Minibinder side chains at the surface of an Enterobacteriaceae lipoprotein

The site on this Enterobacteriaceae lipoprotein mixes tyrosines and aliphatic side chains with lysines and asparagines, spread over strands and loops. The chemical problem for a 64-residue helical minibinder is to cover the nonpolar parts without leaving buried polar groups short of partners. All structures and binding outcomes here are computed, and none has been measured.

Target sequence: MFFLSGCTVGDYVRPLLPGNISLQDGRVCSKPDDGSMISNYILYEGKYGNVVKLKKLTGQFEPVCIDISELSSDVTYIGKYMLSSGSKKEYYGFSIIRTGVRILRLDDNHIK

Starting binder sequence: SKLMQELQKELGKSEVENKRLFEYGMENPFYFPIWEEVMEEVGGDEDKIQVEMIRKMAKALANQ

A model of the two together, with the target as the first chain:
């Protein structure tokens, strides 16, 4: 039985939420919500998964920041992290590219 | 790196194949619990995180 272009039993999508990031002064900073801890933070090169930057976290309430000096120009990076608050866990993602002295967000799906 | 070379021998896969497996695991929310597990086990060593993620992904897919 399969009518299934519009119905996909067994396909589970747990959407990655848009990361709350700021891009200023040559840094990309990921900011947790009040009362949430940021953990499981990884930043990796977007093609073929080279892990080029990692911030080790077991949990912190402060933002995690990456300096532009840690990035290669014209390379796309994917950041992922988890926020936890009590029993809630939420997964966040973003993508960025360094161009010269600026860092630009790539995963913005509205004009800004 | 040395850990990636050892992983290639262990799994019988090229570096490119292993990196594609890493991306698949990191891009697919179904496997985020594996990423959590890796971060808890080795999350302080950048080289080990990628290798362990690949190792656990290979095991998970082999058991399907």

Each variant is made from the best design so far, called the reference, and compared with it.

Gly44Glu, in the binder's loop between helices 3 and 4, greatly increases predicted affinity. Glycine has no lasting contact with the target, whereas glutamate brushes target Leu54, Lys55 and Leu57. Such light contact hardly explains so large a gain, though a negative charge may suit this lysine-rich stretch. The edit is carried forward.

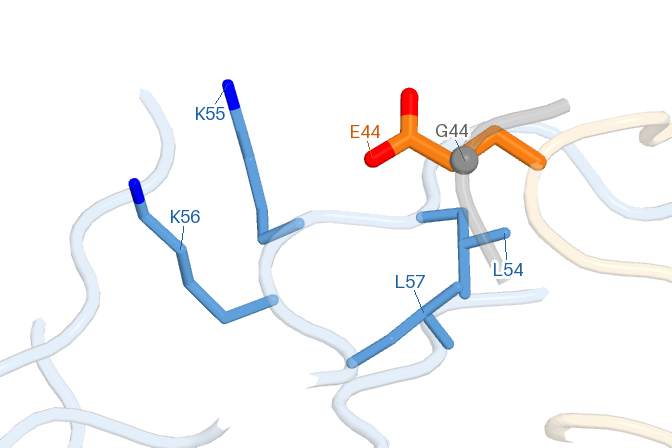
Gly44Glu, with the old residue in gray, the new one in orange, and target Leu54, Lys55, Lys56 and Leu57 in blue. In every panel, a dashed line is a polar contact in that particular model; the description keeps to bonds found in a majority of the models.

Pro29Ile, early in helix 3, ranks far lower than the reference. The proline lightly touches the target from Val13 to Leu16, and the isoleucine variant has no reliable predicted placement. Proline may matter here for its compact shape or its hold on the backbone.

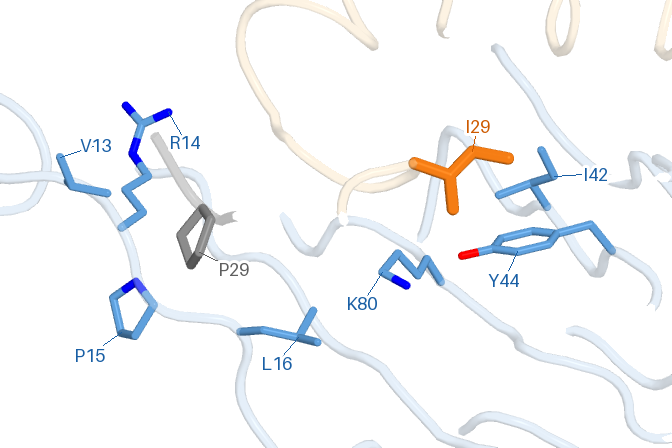
Pro29Ile laid onto the reference pose, near target Val13, Arg14, Pro15 and Leu16.

Phe22Tyr, in helix 2, is predicted to destabilize the complex severely. Phenylalanine lies against target Tyr44, Tyr48 and Gly49, but with tyrosine no dependable binding geometry emerges. The only addition is a hydroxyl, which suggests that this spot lacks either the room or a hydrogen-bond partner for it.

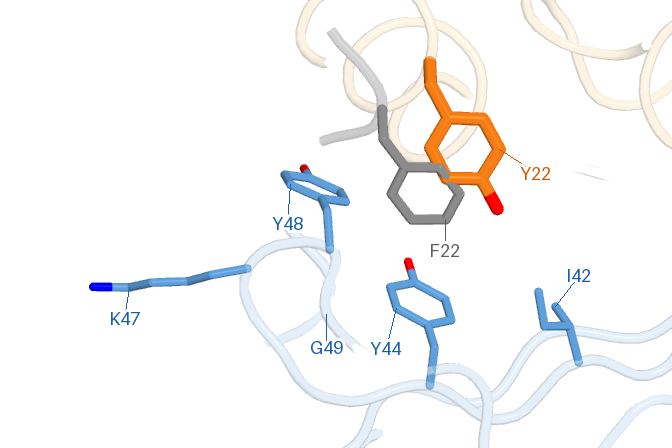
Phe22Tyr beside target Ile42, Tyr44, Tyr48 and Gly49.

Phe32Gly and Met39Tyr, made together in helix 3, underperform badly in silico. In the reference, Phe32 covers target Leu16, Lys80 and Tyr91, and Met39 meets target Asn40 and Ile42. The variant cannot be placed with confidence. Glycine removes a ring and tends to loosen a helix, while tyrosine adds rigid bulk, so either edit or both could be responsible.

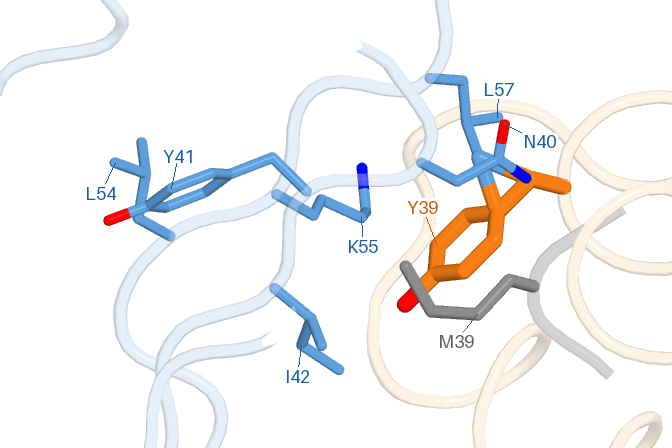
Met39Tyr beside target Asn40, Ile42 and Leu54.

Pro33Ile, also in helix 3, is expected to hurt a great deal. The proline only grazes target Tyr91, yet without it the binder's position becomes uncertain. The contacts do not explain this; an effect on the shape of the helix is one possibility.

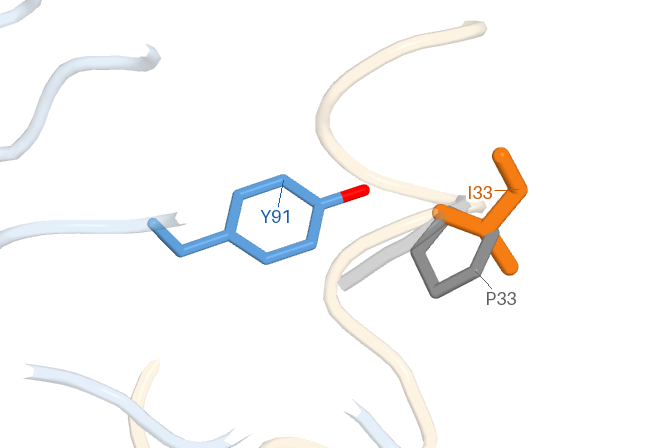
Pro33Ile laid onto the reference pose, next to target Tyr91.

With Arg20Trp in helix 2, predicted affinity decreases. Arginine skims target Tyr48, and the tryptophan finds no steady partner. Elsewhere, binder Lys19, Glu23 and Trp35 lose contact with target Tyr48, Lys47 and Tyr81, respectively. New contacts, including a hydrogen bond from binder Glu44 to the backbone of target Lys56, apparently do not compensate.

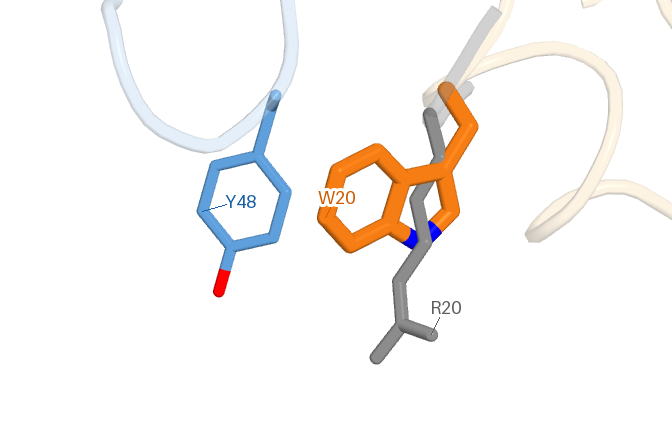
Arg20Trp next to target Tyr48.

Gln50Met, in helix 4, ranks far below the reference. Glutamine hydrogen-bonds to the backbone of target Tyr48 and rests on target Gly49, while the variant yields no trustworthy complex. Methionine has similar reach but lacks the amide, so the lost bond is a likely cause.

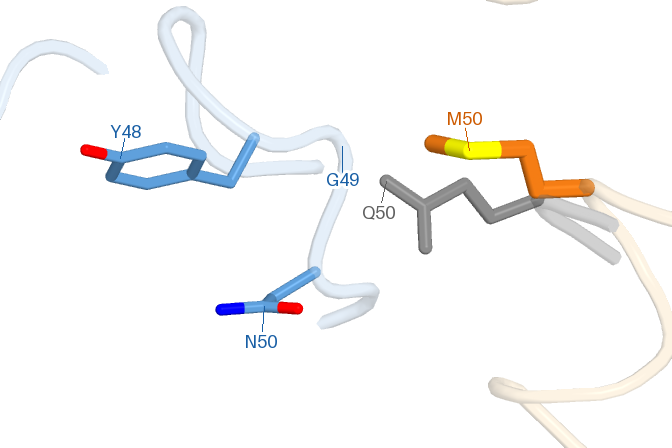
Gln50Met beside target Tyr48, Gly49 and Asn50.

Trp35Glu, in helix 3, is predicted to be strongly destabilizing. The indole spans target Ile42, Lys80, Tyr81 and Tyr91, and with glutamate the binder has no well-defined placement. A small charged group probably cannot replace that broad packing surface, even with a lysine nearby.

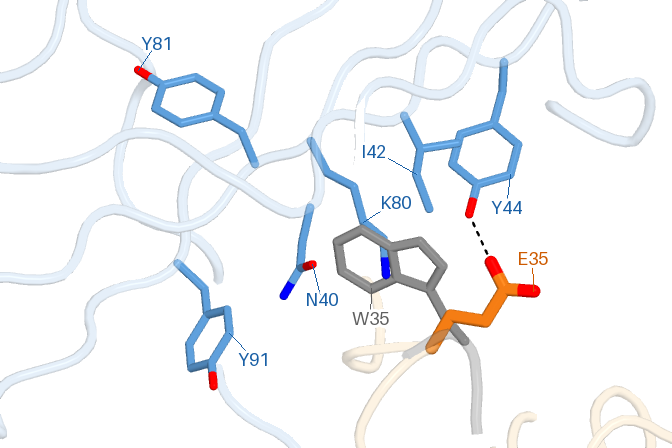
Trp35Glu among target Ile42, Lys80, Tyr81 and Tyr91.

One residue along, Glu36Leu sharply decreases predicted affinity. Glutamate lies against target Met82 and Lys89, forming a salt bridge with that lysine and a hydrogen bond to target Tyr91. Leucine can make neither polar interaction, which may be why no convincing bound arrangement is found.

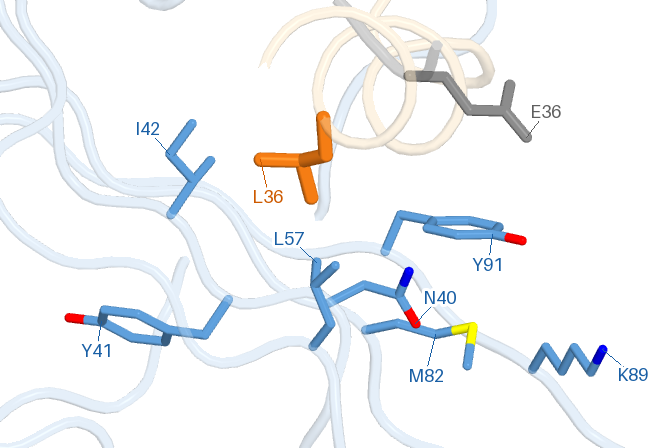
Glu36Leu near target Met82, Lys89 and Tyr91.

Glu36Arg, at the same position, underperforms by a wide margin in silico and leaves the binding geometry unresolved. Arginine is polar, but it puts a positive charge where glutamate pairs with target Lys89. Polarity alone therefore seems insufficient here.

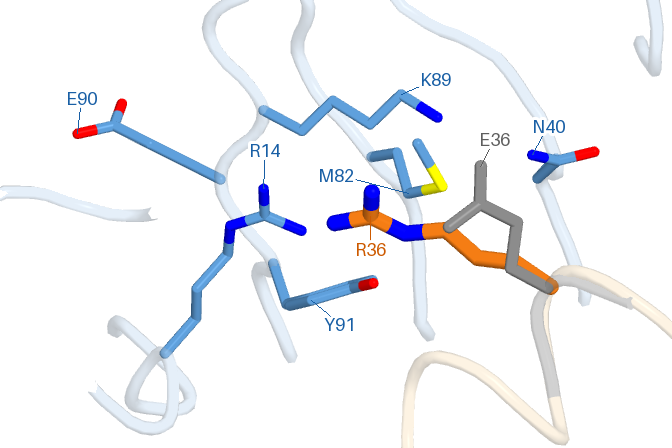
Glu36Arg laid onto the reference pose, near target Met82, Lys89 and Tyr91.

Ile49Phe, in helix 4, is predicted to stabilize the complex substantially. Isoleucine only just reaches target Ile42 and Leu54, whereas phenylalanine settles against both and against target Val51. The larger ring plausibly fills spare room over this nonpolar strand surface. Binder Met26 also gains contact with target Ile42, binder Glu27 reaches target Lys112, and binder Trp35 hydrogen-bonds to the backbone of target Asn40, although binder Glu23 leaves target Lys47. This variant becomes the reference.

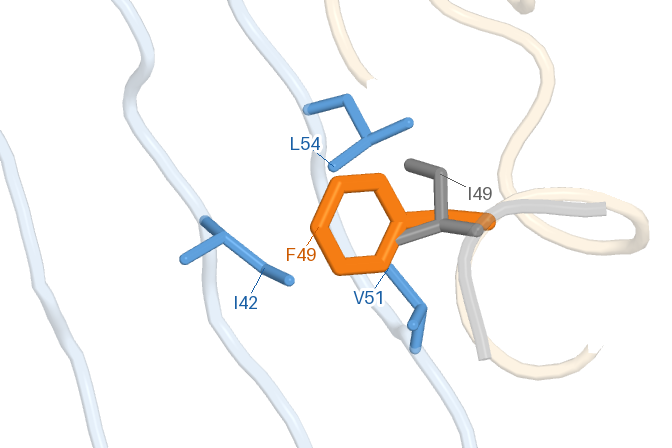
Ile49Phe beside target Ile42, Val51 and Leu54.

The helix 2 pair Met26Gln and Glu27Gln ranks much lower. Met26 normally covers target Ile42 and Tyr44, with its backbone hydrogen-bonded to target Lys80, and Glu27 touches target Lys112. No reliable placement remains after the edits. Putting an amide on a nonpolar patch is a plausible cost, but it cannot be separated from the loss of charge next door.

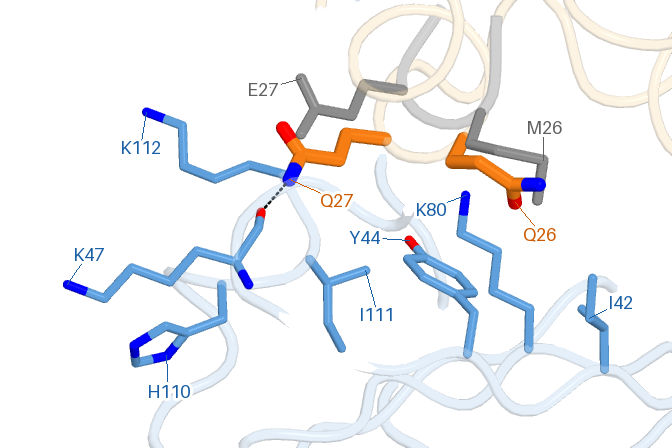
Met26Gln and Glu27Gln near target Ile42, Tyr44, Lys80 and Lys112.

Phe22Thr is expected to hurt severely. The ring sits on target Tyr44 and Gly49 in the current reference, and the threonine variant has no clear binding mode. Threonine is short, polar and less suited to a helix. Taken with the tyrosine result, this suggests a need for a nonpolar group about the size of phenylalanine.

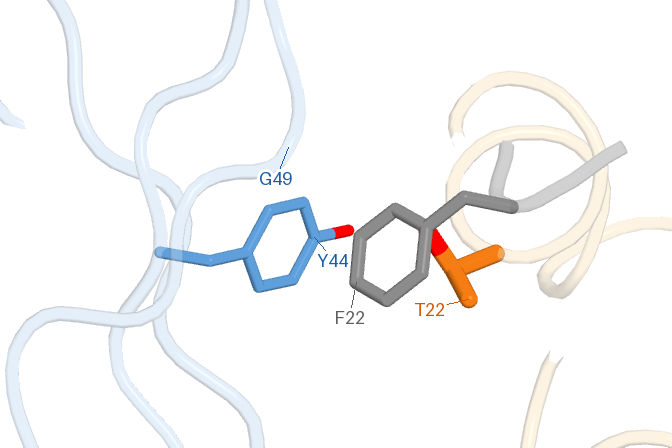
Phe22Thr beside target Tyr44 and Gly49.

Glu36Trp brings a large decrease in predicted affinity. The tryptophan does lie against target Asn40, Met82 and Tyr91, but the salt bridge to target Lys89 is gone. Binder Phe32 and Trp35 also lose their packing with target Tyr91, as though the new ring displaces them. All three replacements at this position remove the carboxylate, which points to it as the feature that matters.

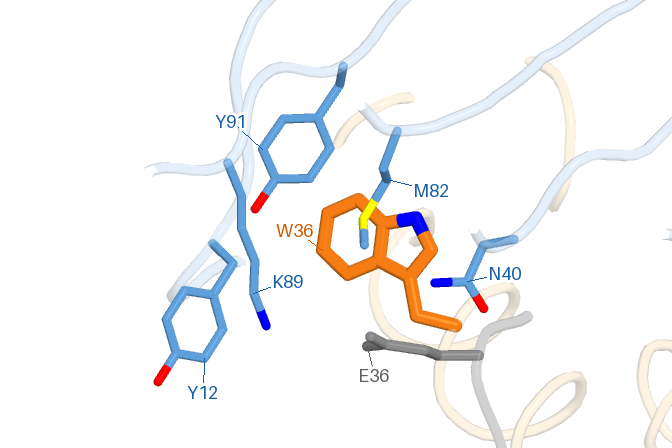
Glu36Trp among target Asn40, Met82, Lys89 and Tyr91.

Glu23Met with Gly25Ser, both in helix 2, outperforms the reference in silico. Glutamate makes only glancing contact with target Gly46, while methionine stretches across target Tyr44, Lys47, Tyr48 and Gly49. Binder Phe22 also trades target Gly49 for Ile42 and Val51. Position 25 has no steady target contact before or after, though serine could firm up the helix. The new packing is an appealing explanation, but neither edit is tested alone. Both are carried forward.

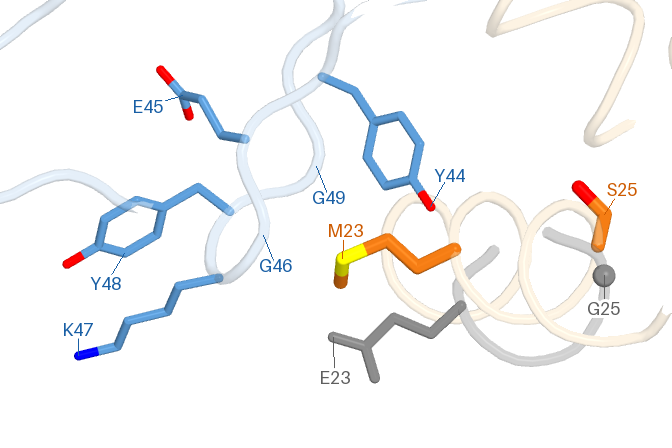
Glu23Met and Gly25Ser with the target segment from Tyr44 to Gly49.

Lys19Val in helix 2, combined with Met39Gln in helix 3, is predicted to destabilize the complex greatly. Lys19 hydrogen-bonds to target Asn50, and Met39 now rests against target Asn40, Leu54 and Lys56. The variant's placement is too uncertain to interpret. Valine cannot make that hydrogen bond and glutamine is more polar than methionine, so either could contribute.

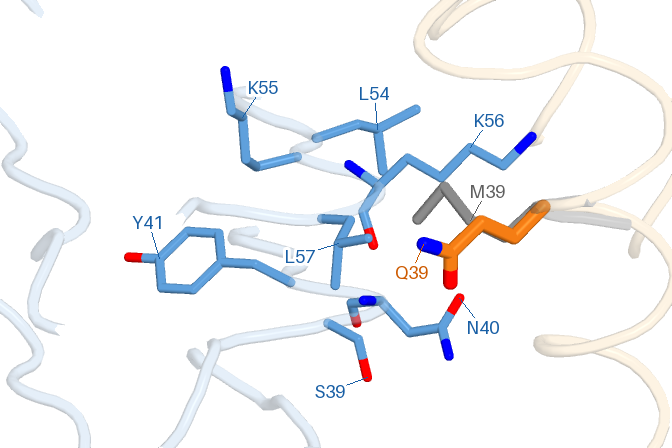
Met39Gln laid onto the reference pose, near target Asn40, Leu54 and Lys56.

Trp35Met ranks far lower. Methionine keeps contact with target Asn40 and Ile42, but gives up target Lys80, Tyr81, Met82 and Tyr91, along with the hydrogen bond to the Asn40 backbone. Since a charged and a nonpolar replacement both fare poorly, the breadth of the indole appears important.

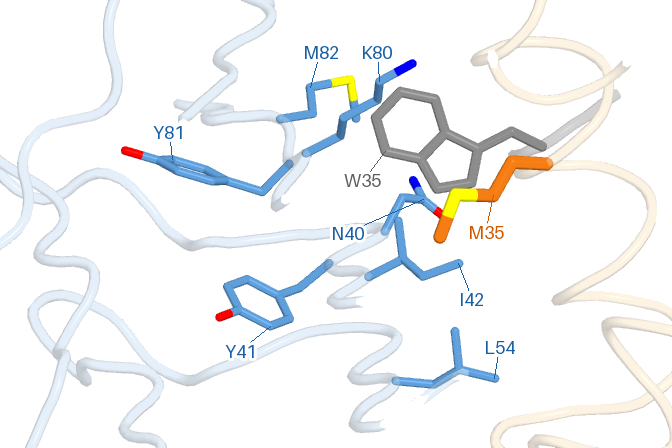
Trp35Met among target Asn40, Ile42, Lys80, Tyr81 and Met82.

The best design overall carries Glu23Met, Gly25Ser, Gly44Glu and Ile49Phe. It ranks far higher than the start, and its interface is predicted with confidence.

Final binder sequence: SKLMQELQKELGKSEVENKRLFMYSMENPFYFPIWEEVMEEVGEDEDKFQVEMIRKMAKALANQ

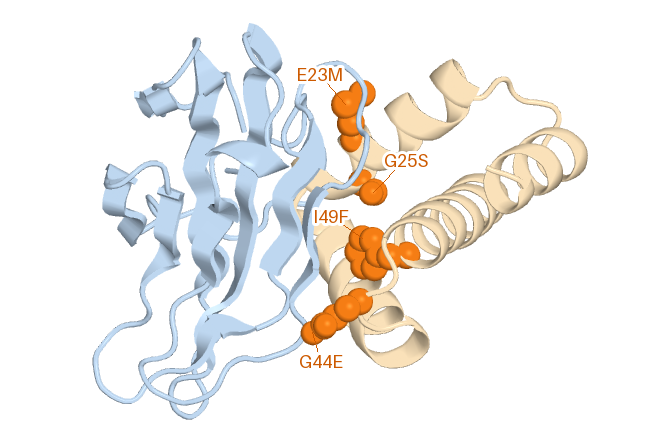
The final complex, with the target in pale blue, the binder in pale orange and side chains that differ from the start as orange spheres.

For this target, the predictions favor an aromatic core over the strands. Binder Phe22, Trp35 and Phe49 converge on target Ile42, together with binder Met26. Around them, binder Met23 lies along the target loop bearing Tyr48, and binder Phe32 and Met39 extend the packing, although the evidence for Phe32 and all three methionines comes from paired edits.

At the edges, they favor matched polar groups: binder Glu36 for target Lys89 and Tyr91, binder Gln50 for the target backbone around Gly49, and binder Glu44 alongside target Lys55 and Lys56. They also favor keeping binder Pro29, Pro33 and Arg20 despite their sparse contacts. The changes to avoid are shrinking the core rings or making them more polar, replacing those prolines with isoleucine, and trading a paired polar group for nonpolar bulk or the opposite charge.